The target is an HK97 gp10 family phage protein from Bradyrhizobium. Its site is a helical surface that mixes hydrophobic and polar side chains, and the binder is a nanobody. Every structure and outcome described here is a computed prediction, with no binding measurements behind it.

Target sequence: MLTADEHVLLGELVEIINQIEDMMIDSLAPIDPAASMEVKSLPGLGPQAKRWADALSWRVGGQALASQILSVGGELVQFAEDRNDFIHALYSGVYCVGYVQPGYQATTATRHRTGNERSTAELEAIRNRAATLSWSVDGIIKAI

Starting nanobody: EVQLVESGGGLVQAGGSLRLSCVASGIDVEFSFLAWYRQPPGNERDWVATILGLVITYADSVKGRFTVSRDNAKNTLYLQMNSLEPEDTATYYCWDFSNKIWGQGTLVTVSS

Predicted structure:
Amino acid sequence: MLTADEHVLLGELVEIINQIEDMMIDSLAPIDPAASMEVKSLPGLGPQAKRWADALSWRVGGQALASQILSVGGELVQFAEDRNDFIHALYSGVYCVGYVQPGYQATTATRHRTGNERSTAELEAIRNRAATLSWSVDGIIKAI
Amino acid sequence: EVQLVESGGGLVQAGGSLRLSCVASGIDVEFSFLAWYRQPPGNERDWVATILGLVITYADSVKGRFTVSRDNAKNTLYLQMNSLEPEDTATYYCWDFSNKIWGQGTLVTVSS
């Protein structure tokens, strides 16, 4: 069961991810409307980020911007995978039922069971990573 | 006003190393979208490396030899250049994508 602090962090994470998705869709809309609609229809941050980076990097002038867009897109794809793995393990009940989830270091989480601070700290780090990526996407869009 | 001031250029032998600095004012390098470019004599400016957030990207010609870093306390962006070659001879500039501002440049000469 999540603490109140963990619920707040998860809510903030969801808001940040929604902001990233909106920025990806909105940045493509004026220059590649078909790609914008495709990103909107894709089933999650990872596929959306890959399509966004591929489409946007094709449209910008200069190797610096194109390379940065592709790298930020790749980082968003990796973040989506890492976030999914952590959130799934967080809700798996590892703390309560003694079952070990293969994708989450459940033995590590079990060892730190008495410290809600560990799972809260990891969730805070994920929220902060999302915020940094959101700022990176915004910085790219404003540089265009 | 935003200003970028490069320093650390000079004459160096091929195979040598040099570290360039770009001291910023009016912006915070930690949160800025910055790049290193270079202009060889008589040529156009070429992209060298870019930093934004946690992501650093490099031109293929400098990968493995050049490293970008920053010191947020000194508000300074660095370019560490190793294994220098004569074709690295250029005036090196830092660039701010958001404000569209160049520094004045610092000359690097690599002798054979």

Residues are numbered sequentially along each chain, not by an antibody scheme. Initially, the nanobody's CDR1 places Phe31 against target Trp135 and Phe33 among target Leu65, Gln68, Gly139, Ile140 and Ala143. CDR2 gathers around target Gln68, framework Trp47 covers target Gln63, Ala64 and Ser67, and CDR3 reaches target Leu65 and Ala143. Each design is made from, and compared with, the best so far, called the incumbent.

## Design 1: I51Y

The CDR2 replacement I51Y is predicted to be deleterious. Binder Ile51 only grazes target Gln68, and tyrosine finds no lasting contact with the target, so the contacts do not explain the loss. The starting nanobody remains the incumbent.

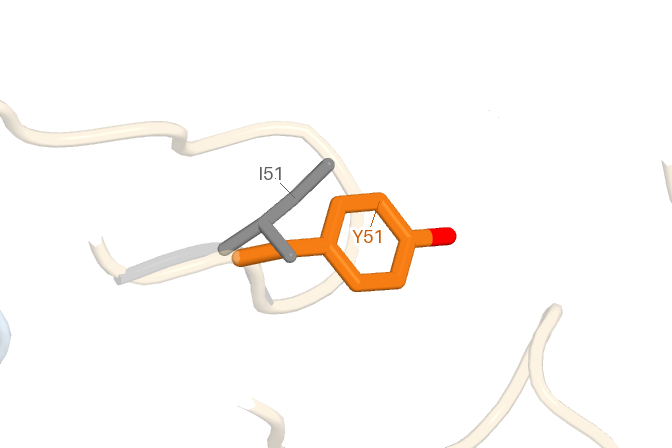
I51Y is shown with the old side chain in gray and the new in orange; target residues, blue in close-ups, are too distant to appear here. In every panel, a dashed line is a polar contact in that particular model; the discussion ignores those that don't recur across predictions.

## Design 2: V55S+F97W

With V55S+F97W, the modelled interface improves, and both replacements are carried forward. In CDR2, Val55 rests against target Ser71, Val72 and Glu75, its backbone hydrogen-bonded to Gln68. Serine keeps that bond, adds a backbone bond to Glu75, and offers its hydroxyl to Gln68 and Ser71. In CDR3, Trp97 covers target Leu65 and Ala143, as phenylalanine does. A small hydroxyl group plausibly suits the polar patch, but either replacement could account for the gain.

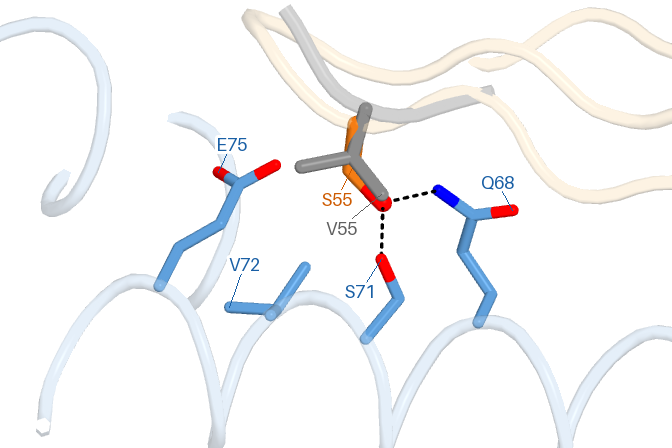
V55S is shown beside target Gln68, Ser71, Val72 and Glu75.

## Design 3: F33L

F33L makes predicted affinity much lower and is dropped. The ring of binder Phe33 spans target Leu65, Gln68, Gly139, Ile140 and Ala143, whereas leucine reaches only Gln68. Both side chains are hydrophobic, which suggests that the ring's size and flat shape are needed to fill this largely nonpolar patch.

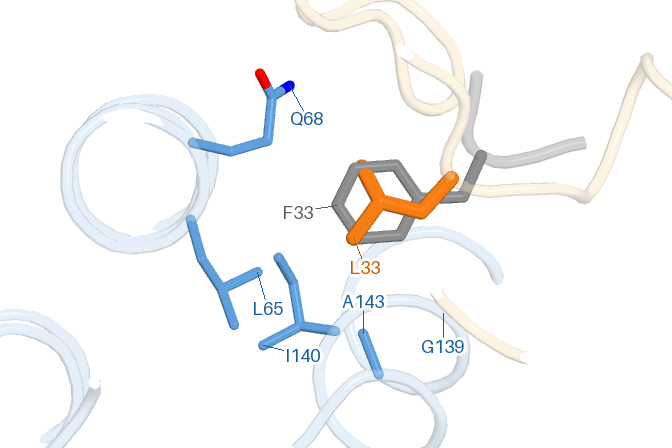
F33L is shown among target Leu65, Gln68, Gly139, Ile140 and Ala143.

## Design 4: L52Q+S55Q

The L52Q+S55Q design is predicted to bind far worse. In the incumbent's CDR2, Leu52 lies against target Gln68, Ser136 and Ile140, while Ser55 bonds to target Gln68, Ser71 and Glu75. The variant cannot be placed reliably, so its contacts are unknown. Glutamine may be too polar at 52, too long at 55, or both.

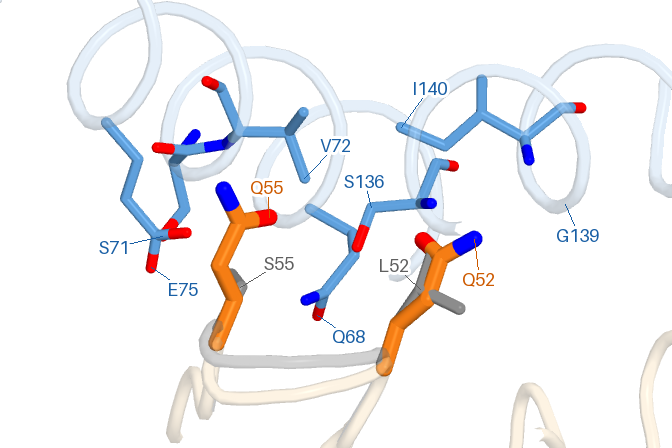
L52Q+S55Q is laid onto the incumbent's pose, near target Gln68, Ser71, Glu75, Ser136 and Ile140.

## Design 5: T57D

With T57D, the modelled interface deteriorates sharply. Thr57, in CDR2, touches target Ser67 and Gln68 and hydrogen-bonds to the latter. Aspartate still touches both, but bonds to Ser67, Ser71 and the Gln68 backbone. Nearby, binder Thr50 trades packing on Gln68 for a hydrogen bond, and binder Leu52 reaches target Gly139, while binder Phe33 loses Gly139 and Ile140. The cost of partly burying a charge, together with poorer Phe33 packing, may outweigh the added bonds.

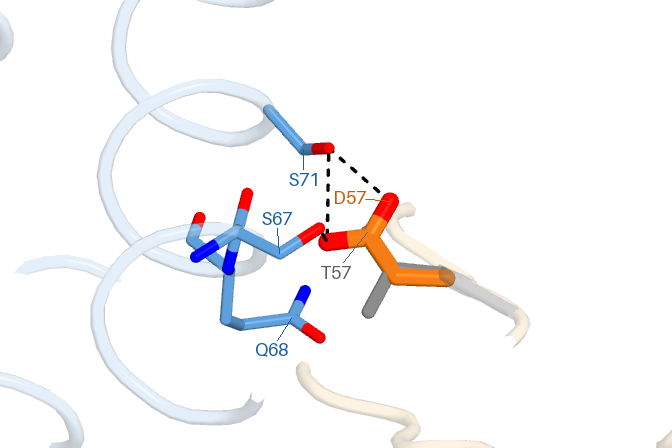
T57D is shown with target Ser67, Gln68 and Ser71.

## Design 6: T50N

T50N is predicted to be beneficial and joins the incumbent. At this CDR2 position, threonine simply leans on target Gln68. Asparagine preserves that contact and hydrogen-bonds to the backbone of target Ala64, so its longer, neutral side chain probably supplies a useful anchor. The neighbours also adjust: binder Trp97 gains target Ala64, target Gly139 passes from binder Phe33 to Leu52, and binder Leu54 leaves target Thr132.

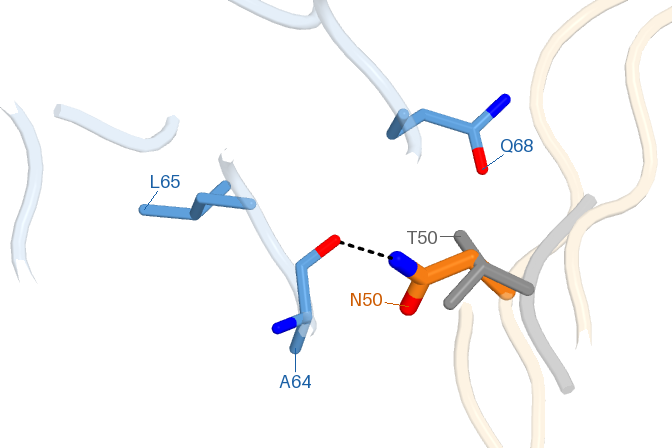
T50N is shown with target Ala64, Leu65 and Gln68.

## Design 7: S55K+S98W

For S55K+S98W, predicted affinity is far lower, and neither replacement is kept. No dependable binding arrangement emerges. Lysine removes the binder hydroxyl that bonds to target Gln68 and Ser71, while tryptophan adds bulk in CDR3 where Ser98 only brushes target Gly139 and Lys142. Either could crowd the interface.

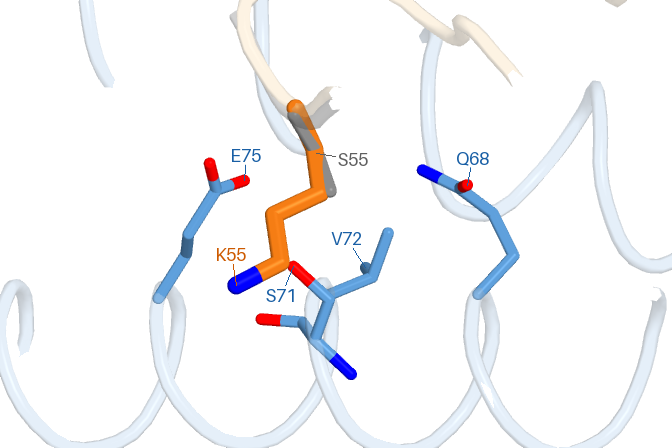
S55K is overlaid on the incumbent's pose beside target Gln68, Ser71, Val72 and Glu75.

## Design 8: L52E

L52E is predicted to be strongly deleterious. The incumbent's Leu52 nestles against target Gln68, Ser136, Gly139 and Ile140, but with glutamate the nanobody's placement becomes uncertain. A likely reason is that the carboxylate must shed water to enter a partly hydrophobic patch with no positive charge to compensate.

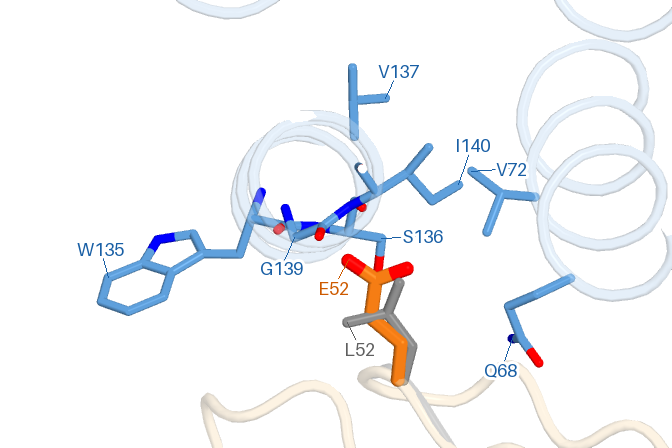
L52E is laid onto the incumbent's pose, with target residues including Gln68, Ser136, Gly139 and Ile140.

## Design 9: L52M+S55D

L52M+S55D makes the modelled interface deteriorate severely. The nanobody shifts, and both positions leave their partners around target Gln68: Met52 meets target Leu10, while Asp55 merely skims target Leu10, Gly11 and Val14. Binder Phe33 also loses target Ile140, and binder Asn50 its packing on Gln68. Methionine's flexibility or aspartate's charge might unsettle the original fit, but their effects cannot be separated.

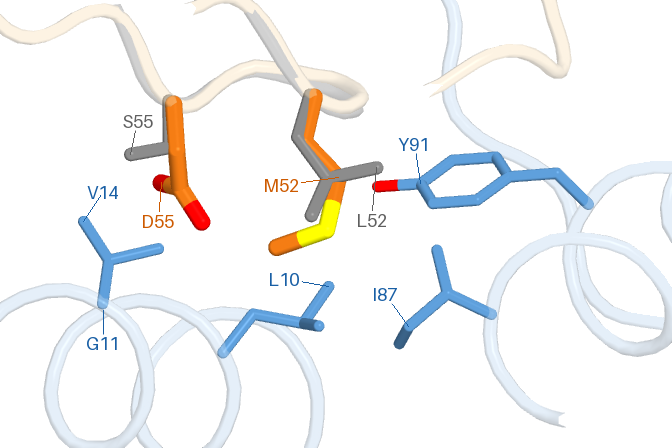
L52M+S55D is shown with the old binder laid onto the new pose, near target Leu10, Gly11, Val14, Ile87 and Tyr91.

## Design 10: N50P+L52N

With N50P+L52N, the nanobody is predicted to bind much worse. It has no convincing placement, so only the old contacts offer clues. Proline cannot reproduce the side-chain bond from binder Asn50 to target Ala64 and may distort the binder's strand. Asparagine at 52 substitutes a polar amide for the hydrocarbon facing target Gly139 and Ile140.

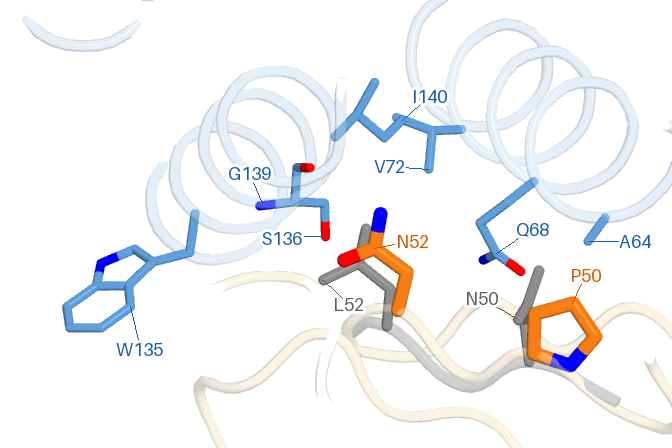
N50P+L52N is overlaid on the incumbent's pose, near target Ala64, Gln68, Ser136, Gly139 and Ile140.

## Design 11: G53F+A59T

For G53F+A59T, predicted affinity is higher, and this CDR2 pair is carried forward. Binder Gly53 scarcely reaches target Thr132 and Ser136, whereas phenylalanine lies against both and against Trp135. Binder position 59 only grazes target Gln63, before and after. Binder Asn50 gains a hydrogen bond to target Gln68, while binder Leu52 gives up Gln68, Gly139 and Ile140, retaining Ser136. The new aromatic packing is an appealing explanation, although neither replacement is tested alone.

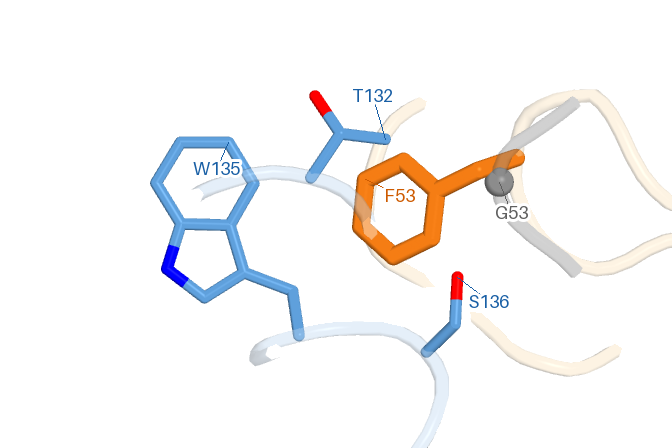
G53F is shown with target Thr132, Trp135 and Ser136.

## Design 12: S55Y

The replacement S55Y is predicted to be highly deleterious. Binder Ser55 hydrogen-bonds to target Gln68 and Ser71, but tyrosine holds no stable contact and the nanobody moves. Binder Trp47, Asn50 and Phe53 lose their packing on target Ser67, Gln68 and Ser136, respectively. A hydroxyl alone appears insufficient: on the end of a large ring, it probably cannot fit where serine's does.

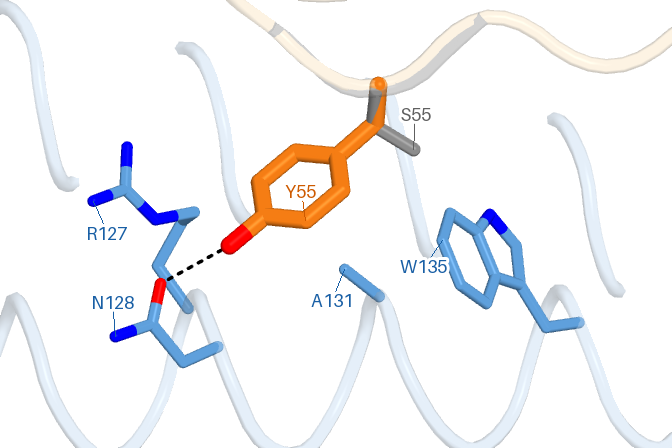
S55Y is shown with the old binder laid onto the new pose, near target Arg127, Asn128, Ala131 and Trp135.

## Design 13: F31N+L54F

F31N+L54F is predicted to be neutral, so the incumbent stays. By now binder Phe31 only brushes target Trp135, and asparagine makes no persistent contact. At binder position 54, phenylalanine exchanges a glancing touch on target Glu75 for packing on Thr132, while binder Leu52 regains target Gly139. Both edited positions may be peripheral, or their effects may cancel.

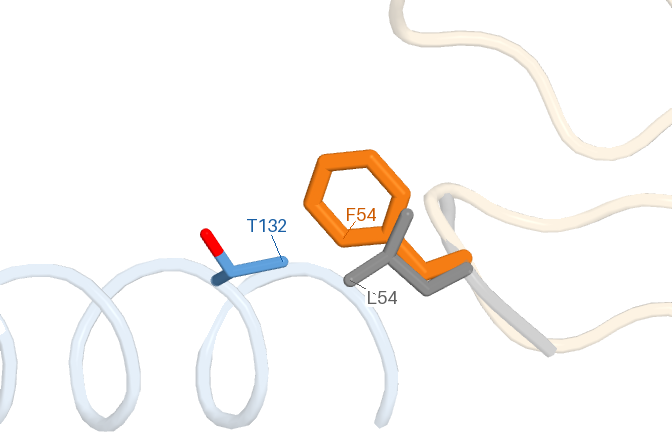
L54F is shown beside target Thr132.

## Design 14: L54Y+T57I

With L54Y+T57I, predicted affinity is lower, and the pair is discarded. Binder Tyr54 reaches target Thr132, and Ile57 keeps threonine's packing on target Ser67 and Gln68 but lacks its hydrogen bond. Target Gln68 also loses its bond to the binder's Ser55 backbone and its packing with Asn50, and binder Trp47 leaves target Ser67. In return, binder Leu52 regains target Gln68 and Ile140, and Ser55 bonds to target Glu75. Weaker hydrogen bonding around Gln68 may explain the result, though neither replacement is isolated.

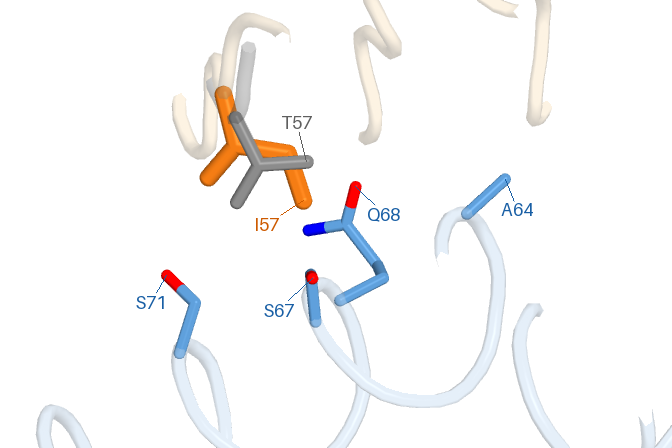
T57I is shown with target Ala64, Ser67, Gln68 and Ser71.

## Design 15: F33H+L52D

The F33H+L52D design is predicted to bind far worse. No trustworthy complex emerges. Histidine puts a smaller, more polar ring where binder Phe33 meets target Leu65, Gln68, Ile140 and Ala143, and aspartate brings charge where binder Leu52 meets target Ser136. The earlier results for F33L and L52E suggest that both could contribute.

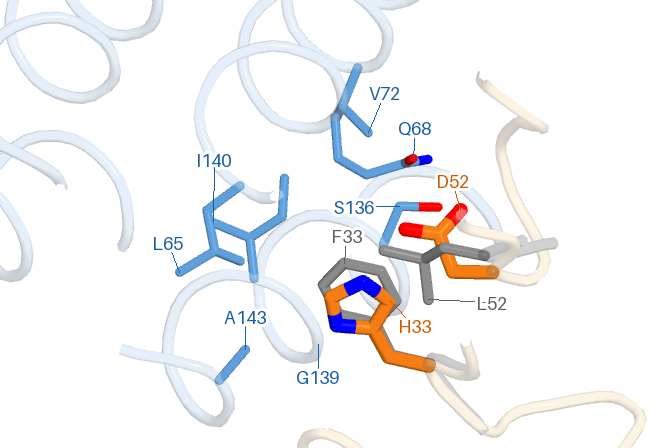
F33H+L52D is laid onto the incumbent's pose, near target Leu65, Gln68, Ser136, Ile140 and Ala143.

## What the predictions favor

The best overall is design 11, which carries T50N+G53F+V55S+A59T+F97W. It is predicted to bind far better than the starting nanobody, and its interface is modelled with confidence.

Final sequence: EVQLVESGGGLVQAGGSLRLSCVASGIDVEFSFLAWYRQPPGNERDWVANILFLSITYTDSVKGRFTVSRDNAKNTLYLQMNSLEPEDTATYYCWDWSNKIWGQGTLVTVSS

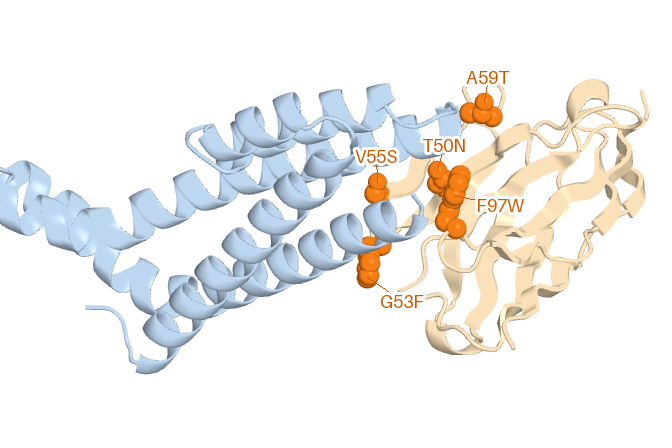
The whole final complex is shown with the target in pale blue, the binder in pale orange, and side chains that differ from the start as orange spheres.

Around target Gln68, the predictions favor compact, uncharged hydrogen-bonding side chains. Binder Asn50, Ser55 and Thr57 all bond to it, with Asn50 also holding the target's Ala64 backbone and Ser55 its Ser71.

Around this polar centre, they favor aromatic and hydrophobic packing: binder Phe33 across target Leu65, Ile140 and Ala143, Leu52 on target Ser136, Phe53 against target Thr132, Trp135 and Ser136, and Trp97 over target Ala64, Leu65 and Ala143. Support for Phe53 and Trp97 comes only from paired replacements. Binder Trp47 and Lys100, never varied, complete the interface, the lysine bonding to the target's Ala143 backbone.

The predictions argue against shrinking binder Phe33 to leucine, placing negative charge at 52 or 57, putting a bulky side chain at 55, or introducing tyrosine at 51. Added hydrogen bonds or contacts are not enough in themselves, and each should be weighed against what the rest of the modelled interface gives up.